# Substitutions in a minibinder against MraZ

The target was the transcriptional regulator MraZ from Bdellovibrionales.

Target sequence: MFRGRFQQKSDSKGRVSLPPAYRQSFSEGQTSLVITNSQYQGKRCLDVYTLDQWEKLERRVAKMPALKTEVQAFQRFYLSGGQVINIDGNSRFLIPAALRKYADLGDELVLVGMGHKFEVWPQGVWDLLCDDLAGDFESILSSVAALEHGED

Starting binder: SGMSQADASIKAIKELRKDPDLNAKFKAMVNSSKQELKRLKKKGLSNSDEFFDMFKGLMDFLMQEFDDKELDGQIDKVAAFVEAVIDAAHA

Backbone model:
């Protein structure tokens, strides 16, 4: 499982060191990742899977209701965007140039462990997302307090 | 098949809900989807962004909360449930 958030710096070619904590998510002998374009709340990021987890995702999506627009869009945008990349001998991976452009990646990145995958965010975008999430949590707490004093 | 798809989906959902562990996971999935859509609406996202985030979140939940044993034996029932969640989100 990919756990933890890690600030990383990419080199001029777009290579990023894999956090040592993330190596434990790989099956023995596995060096392949799959990287794709993604988004959350209209903010662009990249999602990264081990090859085993990516193939599991593909098999599960293949069983979803194929006529639903949501399934078709996910297949065309998310699944078709997947590119196999490998961890090199220095425990680094290369983010393809098209995906660096898609997510507007600079040289300062945050890797965000999500269990079965990790996300790659520009540092500045991640900081803004964290501020938004903190505000959402305060709104949720205020709604709970209102329910304690009323019917809603 | 040529049989009623709605009747097959209702049957699959009823069978799935008889297992207490699966029912608890599907209640959690419904609640997570409702809260996510409520948050996304407050942010003024386009409908396509809202539904992409929702469906990716459903797939993330399936990847995180089900092992291969649990899911492989129940995948048709899970698919029927996911379809019902998608339909409810459009209602």
């Amino acid at each position: 499982m990919f756990r933890g958030r890690f600030q990383q710096k990419s080199d001029s070619k777009g290579r990023v060191s894999l956090p040592p904590a993330y190596r434990q998510s790989f099956s023995e002998g596995q060096t392949s990742l799959v990287i794709t374009n993604s988004q959350y709340q209209g903010k662009r990021c990249l999602d990264v899977y081990t090859l085993d987890q990516w193939e599991k995702l593909e098999r599960r999506v293949a069983k979803m209701p194929a006529l639903k627009t949501e399934v078709q869009a996910f297949q065309r945008f998310y699944l078709s965007g997947g590119q196999v990349i490998n961890i090199d001998g220095n425990s680094r991976f290369l983010i393809p140039a098209a995906l660096r452009k898609y997510a507007d990646l600079g040289d300062e990145l945050v890797l965000v462990g999500m269990g079965h995958k990790f996300e790659v965010w520009p540092q500045g975008v991640w900081d803004l997302l964290c501020d938004d999430l903190a505000g959402d949590f305060e709104s949720i707490l205020s709604s709970v307090a209102a329910l304690e004093h009323g019917e809603d | 098949s040529g049989m009623s798809q709605a009747d097959a989906s209702i049957k699959a959902i009823k069978e799935l809900r008889k297992d207490p562990d699966l029912n608890a996971k599907f209640k959690a999935m419904v609640n997570s989807s409702k809260q996510e859509l409520k948050r996304l609406k407050k942010k003024g996202l386009s409908n396509s962004d809202e539904f992409f985030d929702m469906f990716k979140g459903l797939m993330d939940f399936l990847m995180q909360e089900f092992d291969d044993k649990e899911l492989d034996g129940q995948i048709d029932k899970v698919a029927a449930f996911v379809e019902a969640v998608i339909d409810a989100a459009h209602a």

All structures and binding effects described here are model predictions, and experiments might show something different.

## Round 1

F52L+Q64R+F66A+L71Y was computed to be strongly unfavorable, and the starting design was kept. The variant could not be placed reliably on the target. Originally, binder Phe52 lay against target Gln39, Phe74, Phe77 and Tyr78, binder Gln64 hydrogen-bonded to target Met114 and His116, and binder Phe66 and Leu71 adjoined target Arg60. Leucine may have filled the aromatic patch poorly, but any of the substitutions could have been responsible.

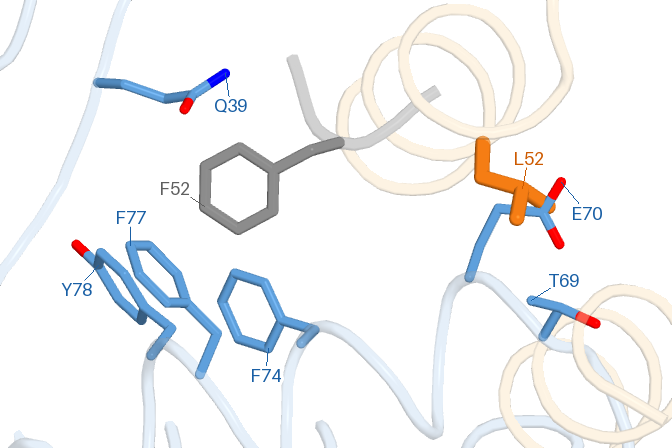
F52L superposed near target Phe74, Phe77 and Tyr78, with the old side chain gray, the new one orange and target residues blue. Throughout, dashed lines are the polar contacts of just the one model drawn; the text follows the consensus of the predictions, so the two can differ.

## Round 2

E36D+D53L was computed to be unfavorable and was dropped. Asp53, in binder helix 3, had rested against target Tyr40 and hydrogen-bonded to the backbone of target Gln41. Leucine, whose side chain cannot hydrogen-bond, touched target Gln39 instead. Shortening binder Glu36 ended its faint contact with Tyr40, and binder Lys43 lost its salt bridge to target Asp136.

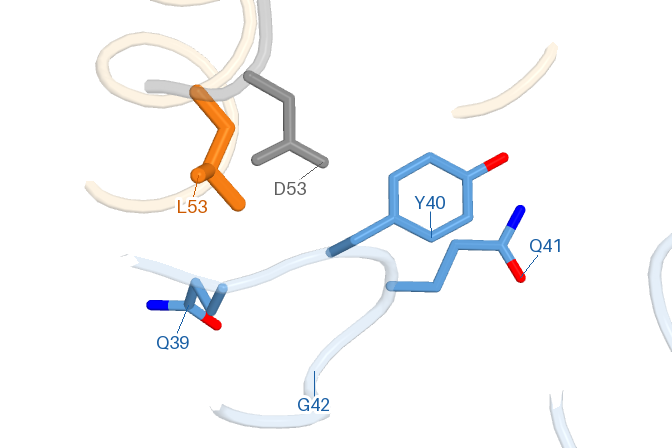
D53L beside target Gln39, Tyr40 and Gln41.

## Round 3

F51S+M63S+V82I+D87V was computed to be about neutral, so the starting design stayed. Binder Met63 had spanned target Gln53, Lys56, Leu57, Arg60 and His116, whereas serine reached only His116. Binder Val87 gave up the salt bridge to target Lys68, while binder Ser51 and Ile82 still touched target Glu70 and Met64, respectively. The contacts did not explain why these losses cost so little.

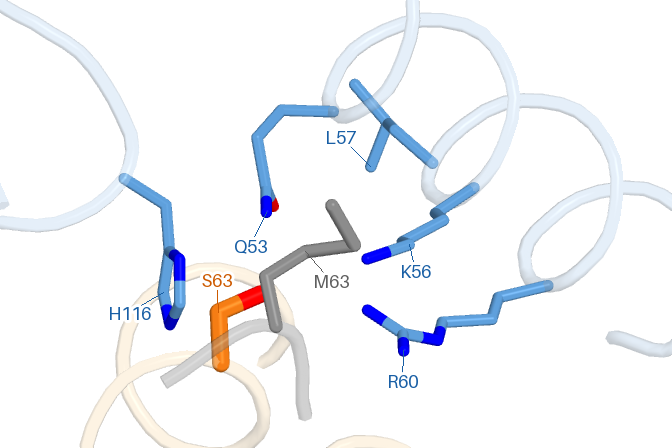
M63S among target Gln53, Lys56, Leu57, Arg60 and His116.

## Round 4

The computed effect of D67H+V82T was strongly unfavorable, and the pair was discarded. No dependable binding arrangement emerged. Val82, in binder helix 4, had met target Met64, and binder loop residue Asp67 had grazed target Arg60. Threonine may have put a hydroxyl against a nonpolar surface, while histidine removed a negative charge near the arginine.

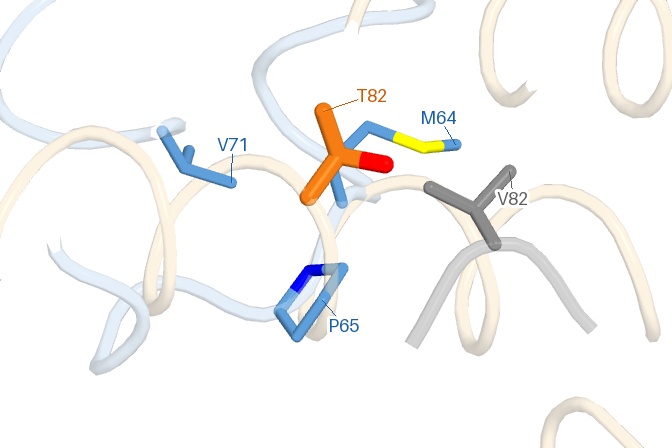
V82T superposed near target Met64, Pro65 and Val71.

## Round 5

L40H+F51Y made little computed difference and was not adopted. Binder Tyr51 lay against target Glu70 as phenylalanine had, and binder His40 only brushed target Gln41, which leucine had contacted more fully. Together with the serine of round 3, this suggested that position 51 had some latitude.

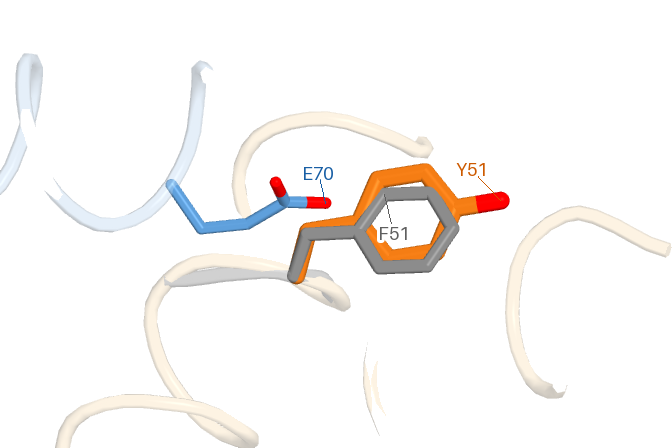
F51Y next to target Glu70.

## Round 6

With K42I+I75D, the computed result was about unchanged, and the starting design remained. Binder Asp75 kept isoleucine's contact with target Lys63 and added a salt bridge to it. Binder Ile42 made glancing contact with target Ser139 and Ser143. The new charge pair may have been offset elsewhere, as binder Asp68 lost its bridge to target Lys56 and binder Ala79 left target Met64.

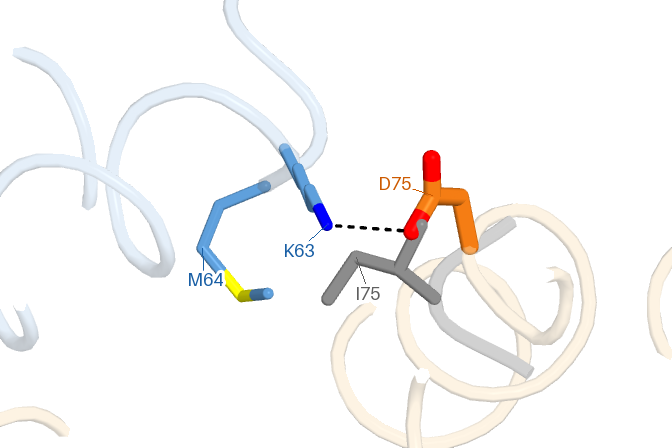
I75D near target Lys63 and Met64.

## Round 7

R39K+E83S was computed to be roughly neutral and was set aside. Binder Arg39 had hydrogen-bonded to target Tyr40 and paired with target Asp136, but lysine kept neither interaction. Binder Ser83 still touched target Pro65 while losing glutamate's salt bridge to target Lys68. These charge pairs appeared dispensable, perhaps because water competes well for such groups.

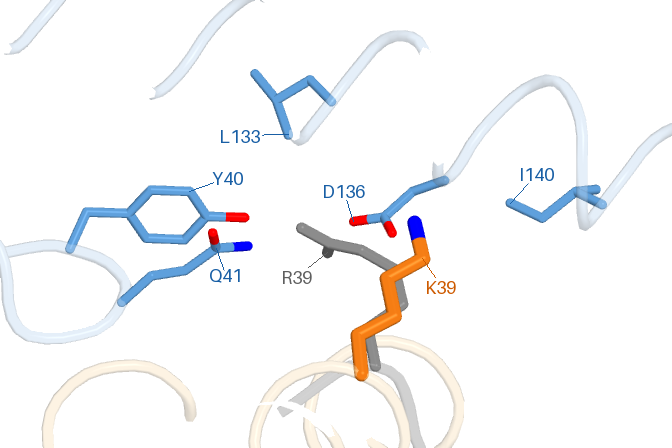
R39K near target Tyr40, Asp136 and Ile140.

## Round 8

K56R+F66Q+D67L+D87I was computed to be strongly unfavorable and was rejected. Lys56, in binder helix 3, had hydrogen-bonded to target Ser38 and the Gln39 backbone, paired with target Asp47, and lain along target Phe74 and Tyr78. Of these, arginine kept only the backbone bond, pairing with target Glu119 instead. Its broader head may have fitted poorly despite the conserved charge.

The other substitutions removed light contacts with target Arg60 and the bridge to target Lys68, and binder Gln64 lost its hydrogen bonds, so the cause was not isolated.

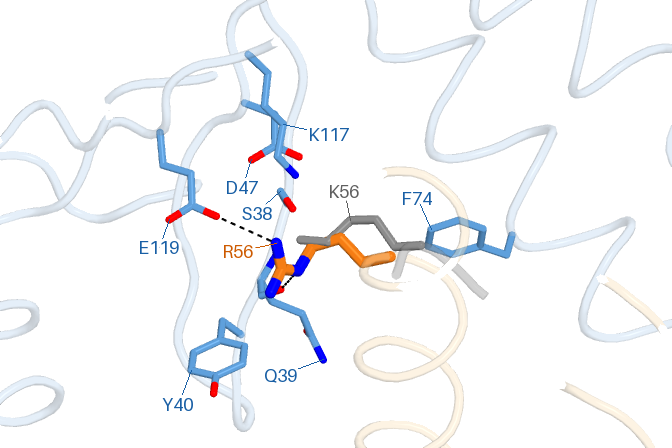
K56R among target Ser38, Gln39, Asp47, Lys117 and Glu119.

## Round 9

For F55Y+L62F+V82F+E83Q, the computed effect was strongly unfavorable, leaving the starting design in place. Binder Tyr55 kept phenylalanine's contacts with target Val71 and Phe74 but lost target Met64 and Glu70. Binder residues 62 and 59 also lost Met64, although Phe82 still touched it, and binder Gln83 could not form the salt bridge to target Lys68. Added bulk probably disturbed the nonpolar cluster around Met64.

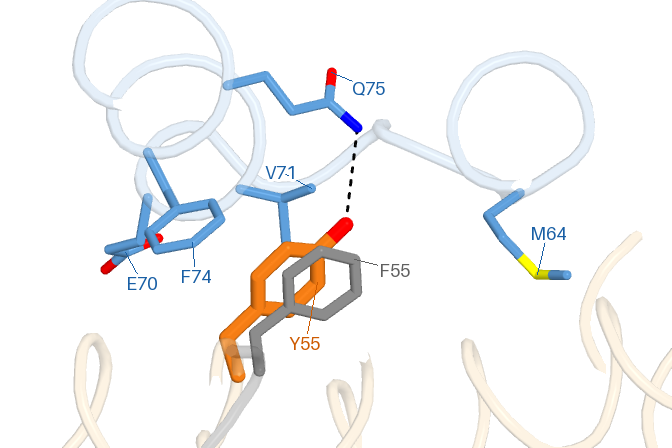
F55Y among target Met64, Glu70, Val71 and Phe74.

## Round 10

Q64Y+D68W was computed to be strongly unfavorable and was not kept. Binder Tyr64 touched target Met1, abandoning glutamine's hydrogen bonds to target His116 and the Met114 backbone. Binder Trp68 lay against target Lys56 and Arg60, where aspartate had formed salt bridges. Aromatic surface seemed a poor replacement for these polar interactions.

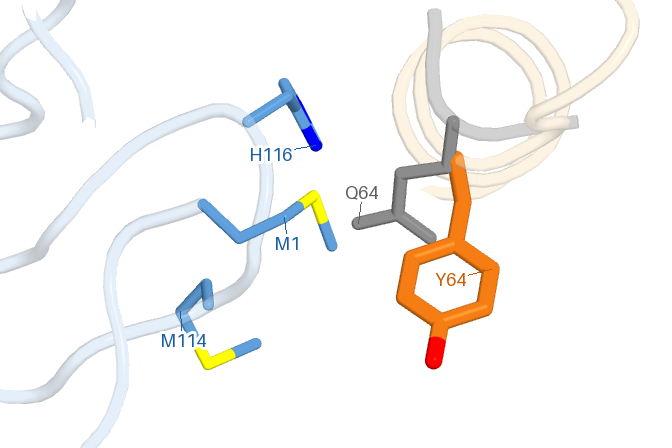
Q64Y near target Met1, Met114 and His116.

## Round 11

M3E+A24P was computed to be favorable and became the best design so far. Neither position, in the binder's opening loop and helix 2, contacted the target consistently before or after. Elsewhere, binder Lys34 and Asp68 gained salt bridges to target Asp152 and Arg59, respectively, and binder Val78 reached target Met64, while binder Arg39 lost its polar contacts. The effect was presumably indirect, and the contacts did not establish its cause.

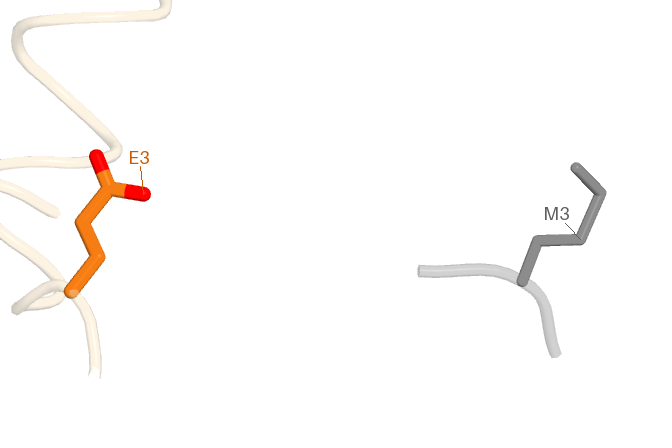
M3E in superposed binders, with no target residue close enough to draw.

## Round 12

The computed effect of Q5Y+N31K+N47E+E50F was favorable, and all four substitutions were carried forward. In binder helix 1, Gln5 had made no lasting target contact, whereas tyrosine lay against target Glu70 and hydrogen-bonded to it. A long ring tipped with a hydroxyl suits a carboxylate just out of reach. The other substituted positions stayed off the interface, making Tyr5 the likeliest contributor, though it was not tested alone.

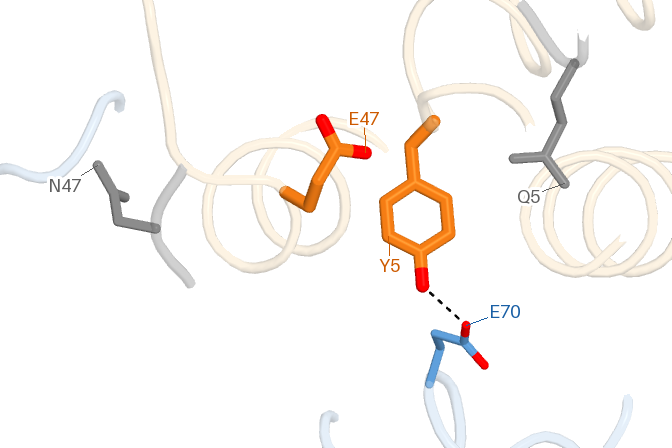
Q5Y and N47E in superposed binders, with target Glu70.

## Round 13

F51M+F66Y was computed to be strongly unfavorable against the round 12 design, which was retained. Binder Met51 still touched target Glu70, and binder residue 66 kept its backbone hydrogen bond to target Arg60. However, binder Tyr5 lost Glu70, and binder Ile75 lost target Met64. Since position 51 had tolerated changes before Tyr5 arrived, its ring may now have helped position that tyrosine, although F66Y could also have been responsible.

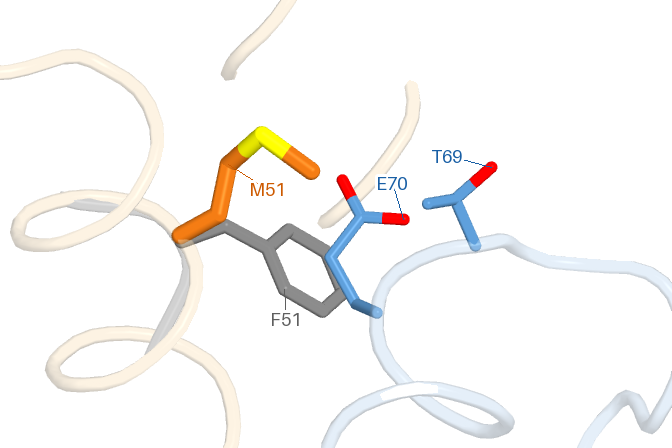
F51M beside target Thr69 and Glu70.

## Round 14

F51H+A79W gave a strongly unfavorable computed result and was discarded. Alanine at binder position 79 had touched only target Met64, while tryptophan also reached target Pro65, Lys68 and Val71. Binder His51 scarcely met target Glu70, and binder Tyr5 again lost that residue. Displacement of Tyr5 or crowding by the tryptophan may have outweighed the wider contact.

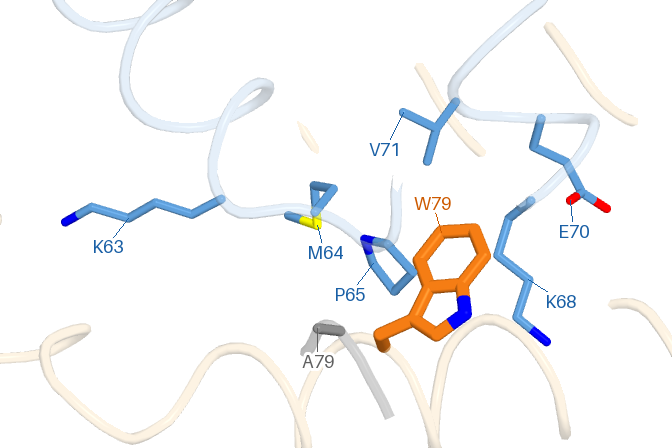
A79W among target Met64, Pro65, Lys68 and Val71.

## Round 15

F61M+Q64N was computed to be favorable and became the best design so far. Binder Asn64 preserved glutamine's hydrogen bonds to target His116 and the Met114 backbone, and added one to the His116 backbone. The shorter amide apparently matched this target loop more closely. Binder residue 61 had no stable target contact in either form, though an indirect contribution remained possible.

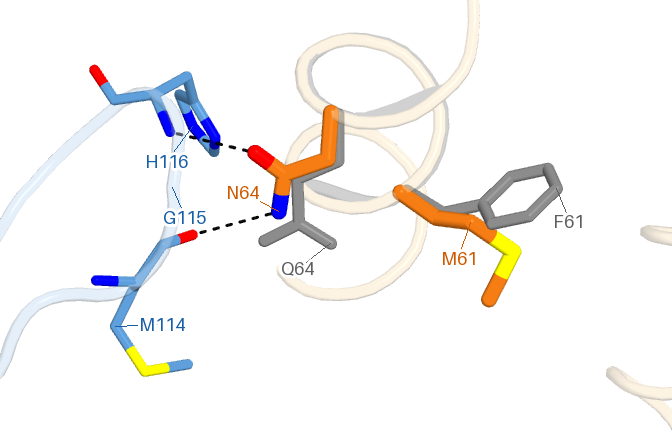
Q64N and F61M, with target Met114, Gly115 and His116.

## Round 16

Y5Q+H90N was computed to be strongly unfavorable, so the round 15 design stood. Binder Asn90 hydrogen-bonded to target Glu70 as histidine had, but restoring glutamine at binder position 5 removed tyrosine's contacts with Glu70. This supported the reading of round 12, without excluding a cost from H90N.

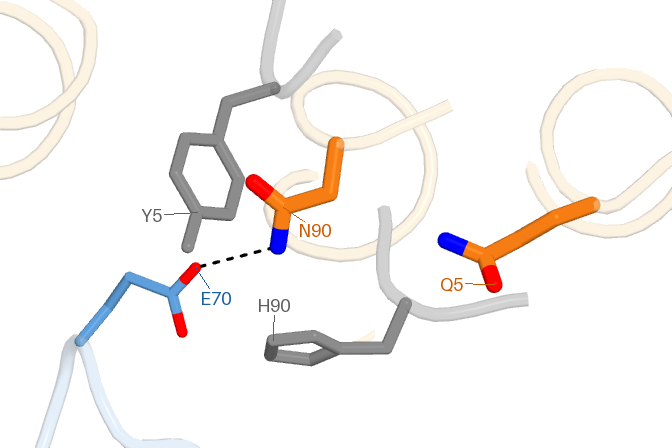
H90N and Y5Q in superposed binders, with target Glu70.

## Round 17

The computed effect of K43A+N64M was unfavorable, and the pair was dropped. Binder Met64 still rested against target His116 but lost asparagine's hydrogen bonds to that loop. Binder Ala43 gave up the salt bridge to target Asp136 and most contact with target Gln41. Either loss could have mattered.

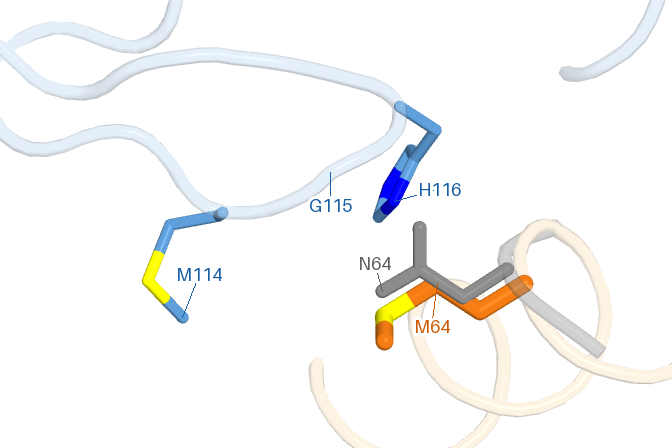
N64M beside target Met114, Gly115 and His116.

## What the predictions favor

The best design overall came from round 15 and carried M3E+Q5Y+A24P+N31K+N47E+E50F+F61M+Q64N. It was computed to be far more favorable than the start, with a confidently predicted interface.

Final binder: SGESYADASIKAIKELRKDPDLNPKFKAMVKSSKQELKRLKKKGLSESDFFFDMFKGLMDMLMNEFDDKELDGQIDKVAAFVEAVIDAAHA

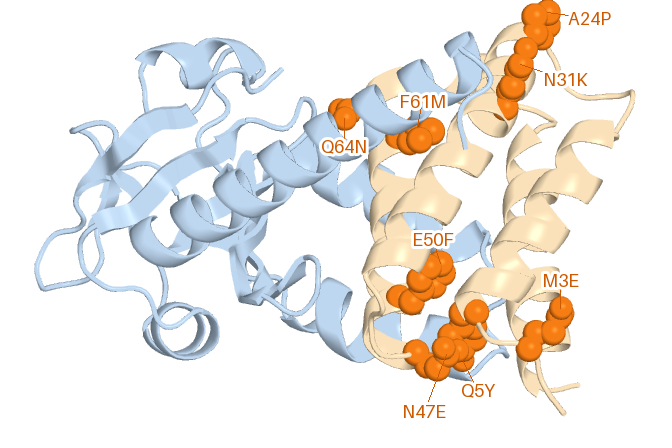
The final complex, with the target pale blue, the binder pale orange and side chains that differ from the start as orange spheres.

Binder helix 3 carried most of the modelled interface. The predictions favored keeping Phe52 and Phe55 against the aromatic patch around target Phe74, and nonpolar residues at binder positions 55, 59, 78 and 79 around target Met64. Polar sites appeared to need a close fit: binder Asp53 at the target Gln41 backbone, binder Lys56 at target Ser38 and Asp47, and an amide, preferably asparagine, at binder position 64 facing the target Met114–His116 loop. Target Glu70 was best served by binder Tyr5, with binder Phe51 and His90 retained.

Charge pairs at binder positions 39, 75, 83 and 87 seemed optional. Because substitutions always came in groups, the cautions remained inferences. The predictions favored avoiding large aromatics at binder positions 79 and 82, replacement of the amide at 64, changes to binder loop residues 66–68, and anything that drew binder Tyr5 away from target Glu70.